The starting design was a 125-residue nanobody directed against small ribosomal subunit protein uS17c from Ochrophyta. It was modelled lying across the target's strands, using its CDR loops and part of its framework.

Target sequence: MAKKQRIGVVVSDKAEKTVTVAIKIRYQHPKYLKTLTKIKKYLVHDENSSSKIGDIILIEETAPISKRKYWKIKEIISIYQELK

Starting nanobody: DVQLVESGGGLVQPGGSLRLSCAASGRTFSNRLMGWFRQAPGKEREFVVAITRKNNTADAVSLEGRFTISRDNAKNTVYLQINSLRPEDTAVYYCASSGRYRRPPDDIEEVFAYWGQGTLVTVSS

Co-folded model of the target and the binder:
């Protein structure tokens, strides 16, 4: 079974070697059985501090690096570039 | 710039399987993020699965891994294998390809600039 992989958007890069990635999740409300949406945020290890806010990255599940950090960057898919 | 044409949709029974195809035209098919989205009647279009230029794949978190994406660069074609079909999988399925964006995206969907016309999958209830 391959490790879980997710694609999301970098929404914070303020911490050293850590980015926060946001992923939109659809789920069914347990009582009303209708689909709802929420944003789930993941703490992702970025050893080289290589990603920035706005980047699209593929993250992969890994052994816990800390209590709340058990994802790492596997691929930077799209780099956001500001245009002047 | 890129044209995408989906095929393979149709009527299937619950528990069945279906394979969708997406024929792509364009210069850099192998370098693009390719993905599948779906839109059920009356619902927002939602992300299903994507495949990167390095052939890494990622599913939507809410889906149960019943969707497998693959790519054949020699044929410029992306496939979606749908297994264990359920009535709630009834939707128009769209193939999509990445392009440029000029501001930070809020969601993965915003990086997809090119879209096919869609192919309808109906799962009988």
């Amino acid at each position: 079974m391959a490790k879980k992989q997710r694609i999301g958007v970098v929404v914070s890069d303020k911490a050293e070697k850590t980015v926060t990635v946001a992923i939109k999740i659809r789920y069914q409300h347990p009582k009303y059985l209708k689909t709802l949406t929420k944003i789930k945020k993941y703490l992702v290890h970025d050893e080289n501090s290589s990603s920035k806010i706005g980047d699209i990255i593929l993250i992969e599940e890994t052994a816990p690096i800390s209590k709340r950090k058990y994802w790492k960057i596997k691929e930077i898919i799209s780099i956001y570039q500001e245009l002047k | 710039d890129v044209q995408l044409v989906e095929s393979g949709g149709g009527l299937v029974q619950p528990g069945g399987s279906l394979r969708l195809s997406c024929a792509a035209s364009g210069r850099t098919f192998s370098n693009r993020l390719m993905g599948w989205f779906r839109q059920a009647p009356g619902k927002e279009r939602e992300f299903v699965v994507a495949i990167t230029r390095k052939n890494n794949t990622a599913d939507a978190v809410s889906l149960e891994g019943r969707f497998t994406i693959s790519r054949d660069n020699a044929k410029n074609t992306v496939y979606l294998q749908i297994n264990s079909l359920r009535p709630e999988d009834t939707a128009v399925y769209y193939c999509a390809s990445s392009g440029r964006y000029r501001r930070p995206p809020d969601d993965i969907e915003e990086v997809f600039a090119y879209w096919g016309q869609g192919t309808l999958v109906t799962v009988s209830s």

Residues were numbered sequentially along each chain, not by an antibody scheme. In the binder, L33 of CDR1 rested on target I77, while T52 and N56 of CDR2 hydrogen-bonded to target E75. CDR3 covered a largely hydrophobic surface including target I7, V9, I56 and Y80, and framework E44 and E46 formed salt bridges with target R26. All structures and changes in binding were computed predictions, with nothing measured experimentally.

## Mutant 1: N56->F, T57->S

The binder mutations N56->F and T57->S, both in CDR2, were predicted to be neutral and were not kept. Phenylalanine lay against target L58 and K74 as asparagine had, but lost the hydrogen bond to E75. New contacts from binder A58 to target Q5 and binder R100 to target Q81 may have compensated.

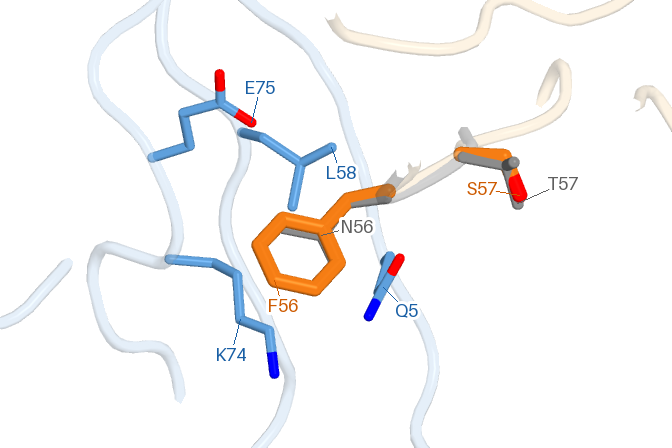
N56->F and T57->S, with old side chains in gray, new ones in orange, and target Q5, L58, K74 and E75 in blue. Each close-up shows one of several predicted models, with close polar atoms joined by dashes; a bond that most other predictions lack is treated as absent in the text.

## Mutant 2: P105->G

In CDR3, P105->G was predicted to be harmless, leaving the starting design as the current lead. Proline had covered target V9, G54 and I56, whereas glycine only grazed V9, and binder Y101 lost its hydrogen bond to target S78. These contacts appeared dispensable.

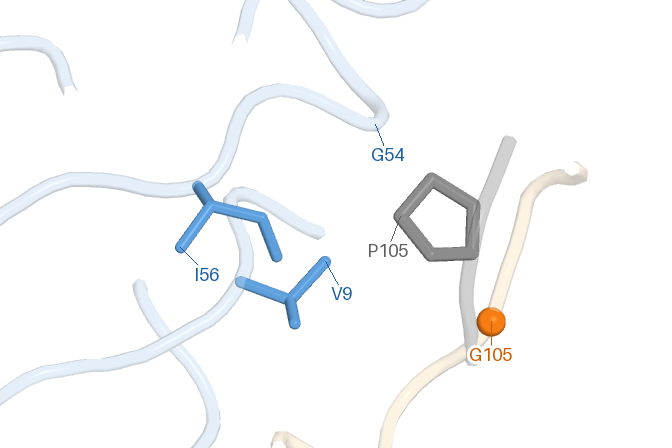
P105->G beside target V9, G54 and I56.

## Mutant 3: T52->S, A58->M, D106->G

Combining T52->S and A58->M in CDR2 with D106->G in CDR3 was predicted to be harmful. The nanobody adopted a different pose. Serine still hydrogen-bonded to target E75 but no longer packed against it, and methionine merely brushed target I7 where alanine had sat on R6 and I7. The longer side chain may not have fitted, although no single mutation could be blamed.

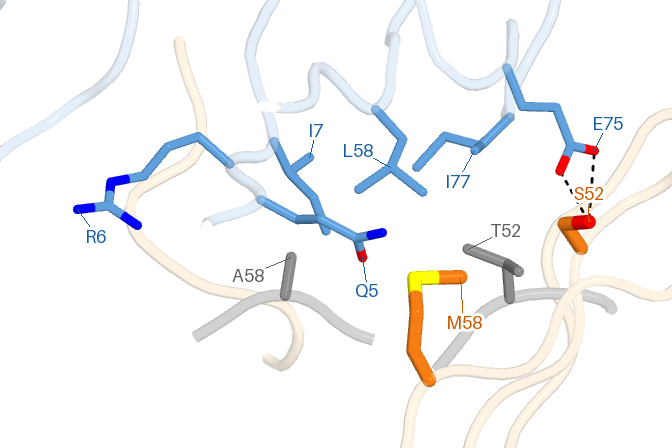
T52->S and A58->M with target R6, I7, E75 and I77.

## Mutant 4: A58->G, I108->V

A58->G in CDR2 and I108->V in CDR3 were together predicted to be beneficial, and this mutant became the current lead. Valine preserved the contact with target I7. Glycine gave up alanine's packing on target R6 and I7, but neighbouring binder D59 gained a backbone-to-backbone hydrogen bond with target Q5. Removing the methyl group plausibly let the two main chains approach, though neither mutation was tested alone.

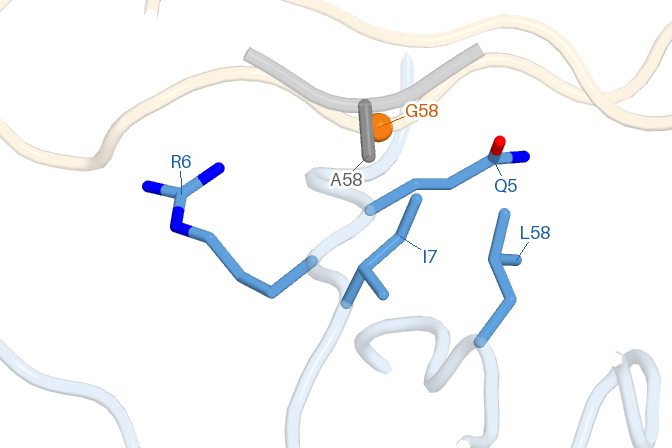
A58->G beside target Q5, R6, I7 and L58.

## Mutant 5: T57->S, P104->I, D107->H

The combination of T57->S in CDR2 with P104->I and D107->H in CDR3 was predicted to be helpful, and all three were carried forward. Isoleucine retained proline's contact with target Y80 and also reached G54. Histidine exchanged the salt bridge to target K24 for packing across K24 and I39, while binder E109 took over pairing with the lysine. Binder position 57 stayed marginal, and P105 lost its contact with target I56. Broader coverage with the charge pair preserved may explain the joint gain.

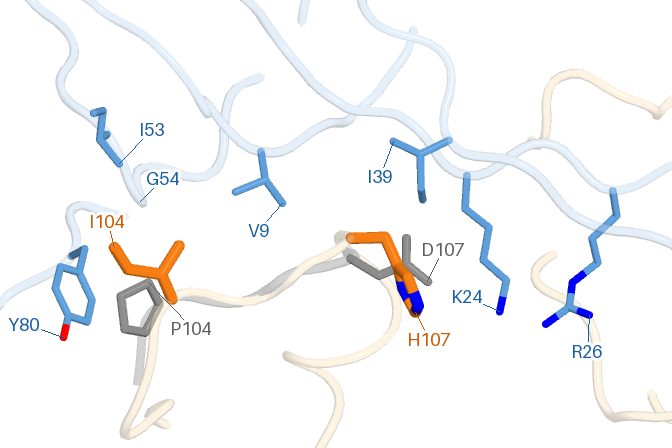
P104->I and D107->H with target K24, I39, G54 and Y80.

## Mutant 6: R102->D

Reversing a CDR3 charge through R102->D was predicted to be neutral, so the current lead stood. Arginine had only skimmed target Y80 and L83, and aspartate settled against L83. Charge seemed to matter little at this edge.

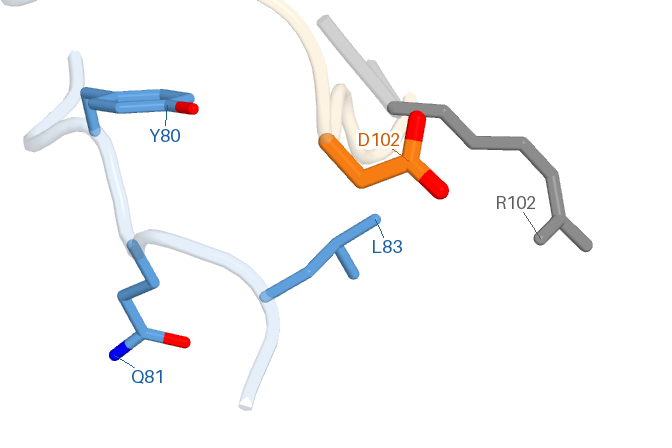
R102->D near target Y80, Q81 and L83.

## Mutant 7: S98->M

The single CDR3 mutation S98->M was predicted to be beneficial and joined the current lead. Serine had made no lasting contact, whereas methionine reached target S78. Binder I104 also gained packing on target I53, although Y101 lost its hydrogen bond to target S78 and V111 loosened from target I56. The long, flexible, nonpolar side chain probably filled space that serine had left empty.

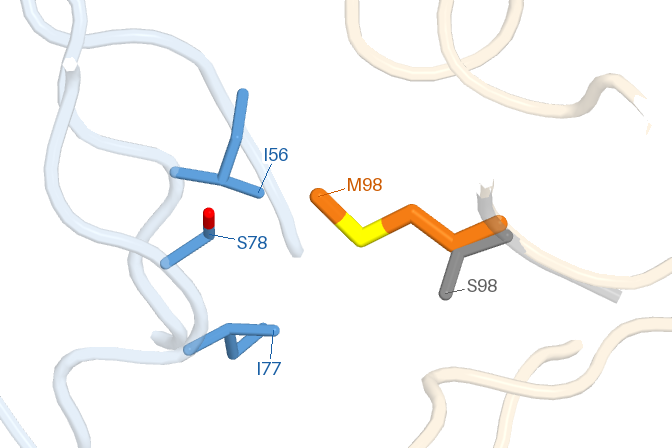
S98->M with target I56, I77 and S78.

## Mutant 8: K54->Y

K54->Y in CDR2 was predicted to be harmless but was not adopted. Tyrosine leaned on target E75 just as lysine had, suggesting that this contact did not depend on a positive charge.

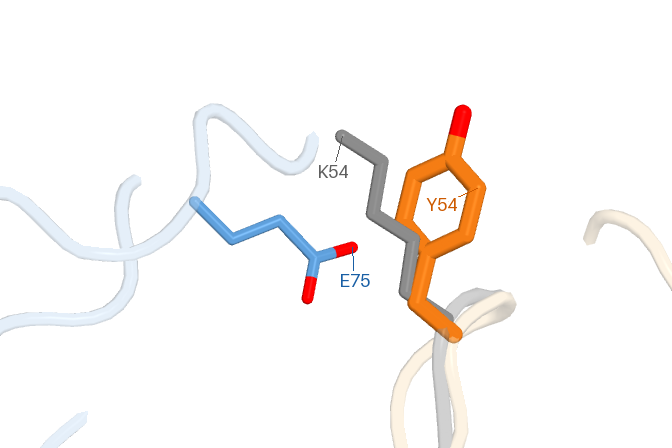
K54->Y beside target E75.

## Mutant 9: R102->D, D106->L

Pairing R102->D with D106->L in CDR3 was predicted to be neutral, and neither was retained. Aspartate at 102 again met target L83. Leucine at 106 remained at the fringe of target A22 and I39, apparently too exposed to profit from its hydrophobicity.

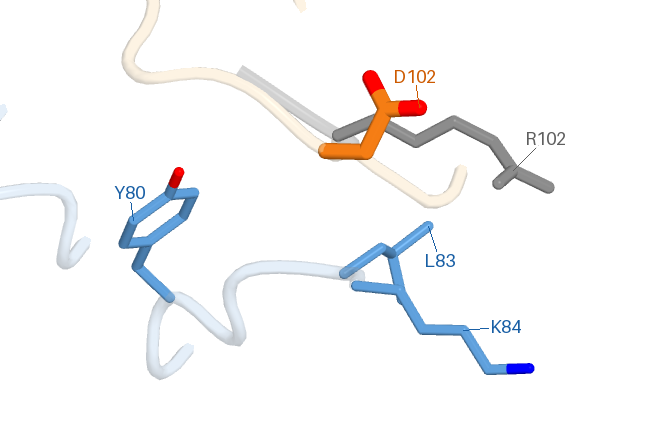
R102->D near target Y80, L83 and K84.

## Mutant 10: K54->R, N56->R

Two CDR2 mutations, K54->R and N56->R, were predicted to be strongly deleterious. The binder shifted, and both positions lost target E75. R56 also left target L58 and K74, instead engaging D55, I79 and the backbone of S50. Arginine may have been too long for the asparagine site, or repelled by target K74, and its new salt bridge did not make up for the displacement.

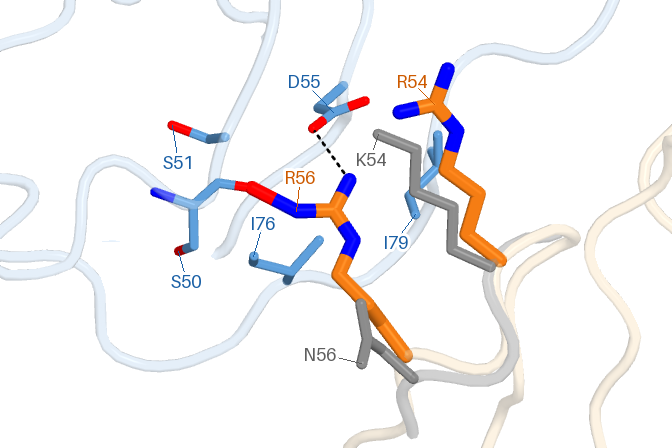
N56->R and K54->R with target S50, D55 and I79, the old binder laid onto the new pose.

## Mutant 11: S57->T, Y101->W

The reversion S57->T in CDR2, together with Y101->W in CDR3, was predicted to be harmful. Threonine gained a backbone hydrogen bond to target Q5. Tryptophan kept tyrosine's packing on target I56 and Y80 and added S78, but lost the hydrogen bond to the backbone of G54, while binder I104 slipped off target I53. These losses may have outweighed the contacts gained here and elsewhere, though the two mutations were not separated.

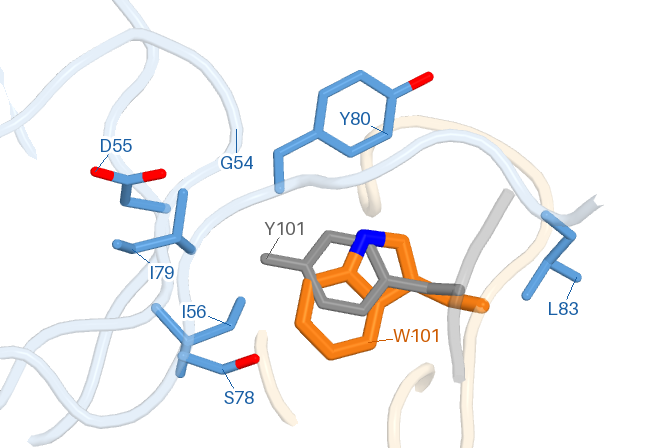
Y101->W with target G54, I56, S78 and Y80.

## Mutant 12: T28->G, K54->R

T28->G in CDR1 and K54->R in CDR2 were predicted to be harmless, and the current lead was unchanged. Position 28 made no stable contact in either form, and arginine rested on target E75 like lysine. This tolerance pointed to N56->R, alone or in combination, as the likelier problem in mutant 10.

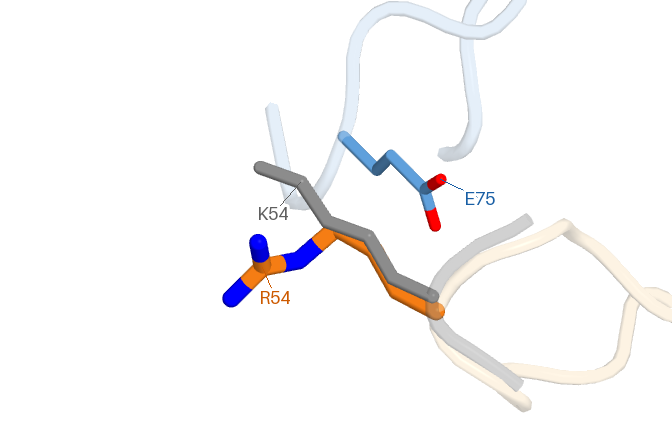
K54->R beside target E75.

## Mutant 13: G58->V

On its own, G58->V in CDR2 was predicted to be deleterious. Valine packed against target Q5 and I7, which glycine had only brushed, but binder D59 lost its backbone hydrogen bond to Q5 and binder V61 lost target I25. The branched side chain seemed to hold the chains apart.

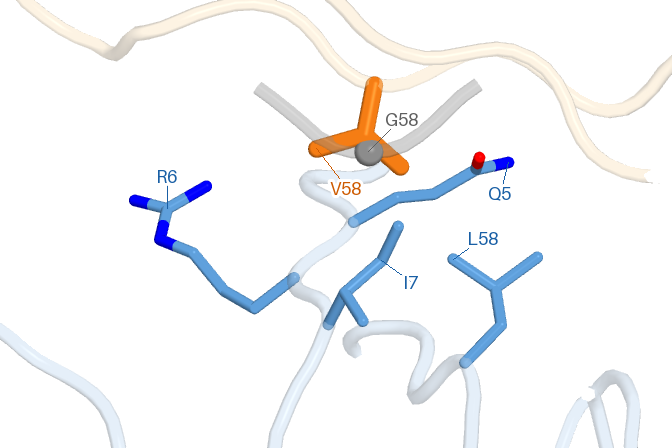
G58->V with target Q5, R6, I7 and L58.

## Mutant 14: G58->P

G58->P, at the same position, was also predicted to be harmful. Proline contacted target Q5, I7 and L58, and binder K54, N56 and V108 all gained interactions. Yet the bond between binder D59 and target Q5 vanished again, suggesting that this main-chain pairing was worth more than the added contacts.

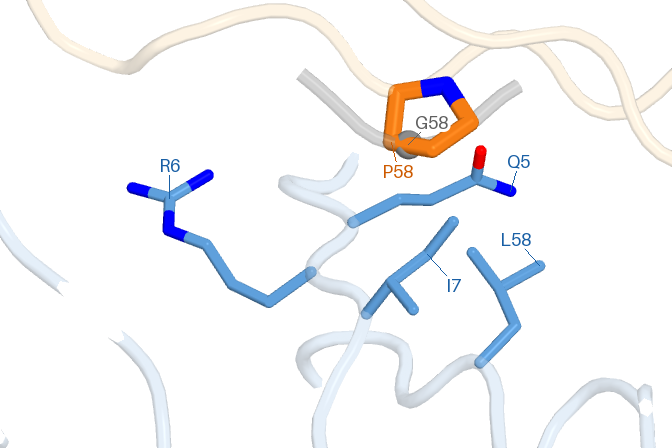
G58->P with target Q5, R6, I7 and L58.

## Mutant 15: T52->G, R103->L, I104->M

T52->G in CDR2, with R103->L and I104->M in CDR3, was predicted to be severely harmful. The mutant could not be placed reliably, so its contacts were unknown. In the current lead, T52 engaged target E75 and I77, and I104 covered target I53, G54 and Y80, while R103 was peripheral. Disturbing either of the first two could have been responsible.

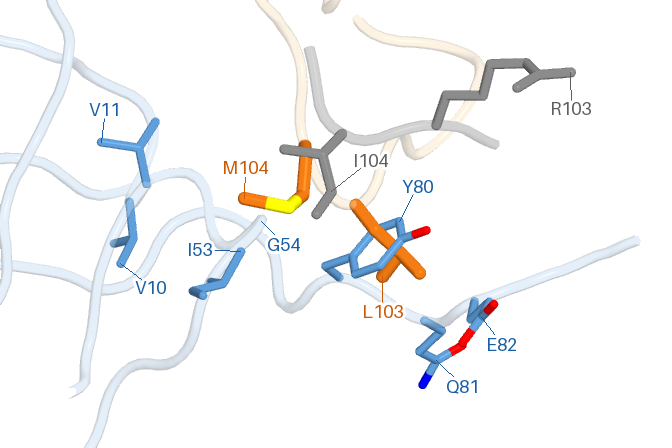
I104->M and R103->L near target I53, G54 and Y80, the mutant laid onto the earlier design's pose.

## Mutant 16: L33->M, S57->G, D59->N

A mutant carrying L33->M in CDR1 and S57->G and D59->N in CDR2 was predicted to be highly deleterious. No dependable binding geometry emerged to explain why. The mutations altered both the leucine resting on target I77 and the segment paired with target Q5, where a second glycine may have added too much flexibility.

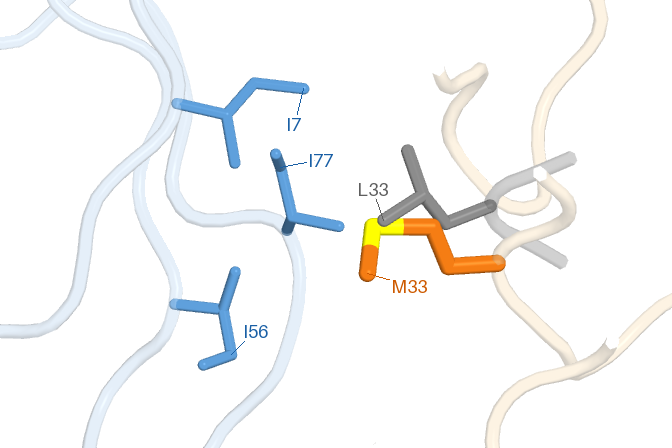
L33->M with target I7, I56 and I77.

## Mutant 17: L33->E, G58->L, R102->G

With one mutation in each CDR, the set L33->E, G58->L and R102->G was predicted to be very harmful. Its placement was again uncertain. Glutamate would have brought a charge against hydrophobic target I77, and leucine would have crowded the backbone near target Q5. Both were plausible causes, whereas binder R102 had made only faint contacts.

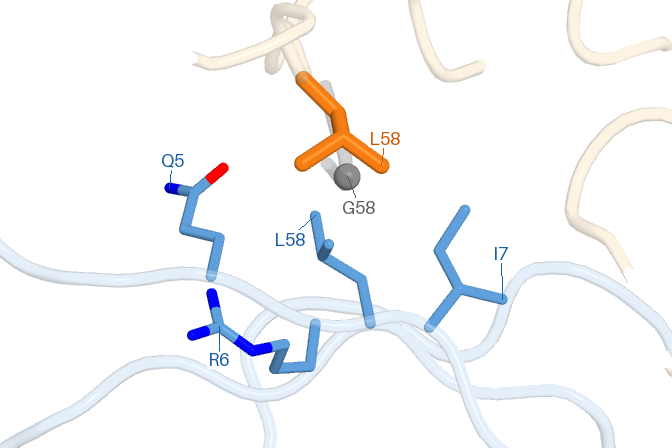
G58->L with target Q5, R6, I7 and L58.

## Mutant 18: R100->P

R100->P in CDR3 was predicted to be neutral and was not carried forward. Arginine's glancing contact with target L83 disappeared, and the loop apparently accommodated proline's restricted backbone.

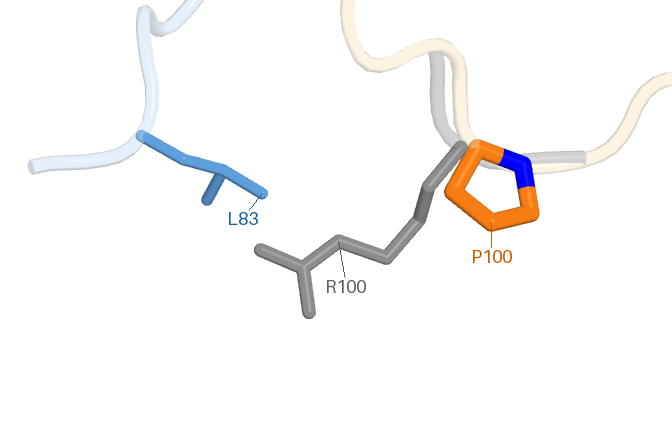
R100->P near target L83.

## Mutant 19: G58->Y, R100->K, V111->P

Introducing G58->Y in CDR2 alongside R100->K and V111->P in CDR3 was predicted to be strongly deleterious. Tyrosine spread over target Q5, R6 and I7, proline met target I56, and lysine found no steady partner. However, binder D59 lost its backbone bond to target Q5, and framework E46 and V61 lost packing on target R26 and R6, respectively. Bulk at position 58 was the likeliest cause, although the other mutations may have contributed.

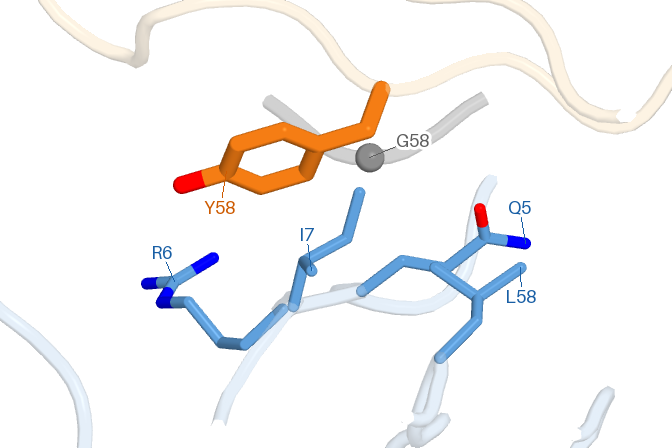
G58->Y with target Q5, R6, I7 and L58.

## The resulting design and the target's preferences

The best design was mutant 7, which carried T57->S, A58->G, S98->M, P104->I, D107->H and I108->V. It was predicted to bind far better than the starting nanobody, and its interface was modelled with confidence.

Final nanobody: DVQLVESGGGLVQPGGSLRLSCAASGRTFSNRLMGWFRQAPGKEREFVVAITRKNNSGDAVSLEGRFTISRDNAKNTVYLQINSLRPEDTAVYYCASMGRYRRIPDHVEEVFAYWGQGTLVTVSS

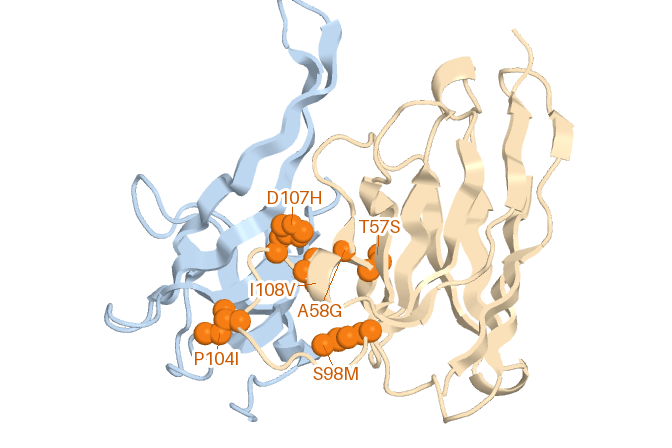
The final complex, with the target in pale blue, the binder in pale orange, and side chains that differ from the start as orange spheres.

The predictions most consistently favored glycine at binder position 58, which accompanied main-chain pairing between binder D59 and target Q5. In CDR3 they favored methionine at 98 against target S78, the only gain traced to a single mutation. Isoleucine at 104, over target I53, G54 and Y80, and histidine at 107, on target K24 and I39, were favored as part of a group. Tyrosine at 101 combined aromatic packing with a hydrogen bond to the backbone of target G54.

The rest of the favored interface matched the target's local chemistry, although these positions were not tested individually. Nonpolar binder L33 and V108 lay on target I77 and I7, small polar T52 and N56 bonded to target E75, and acidic E46 and E109 served the basic patch of target K24 and R26. Binder positions 54, 100, 102 and 105 each tolerated a substitution without predicted benefit.

The predictions argued against any side chain at binder position 58 and, less certainly because the mutations came in combinations, against arginine at 56, tryptophan at 101, glycine at 52 or a charge at 33. Above all, they favored added packing only where it left the close backbone approach to target Q5 intact.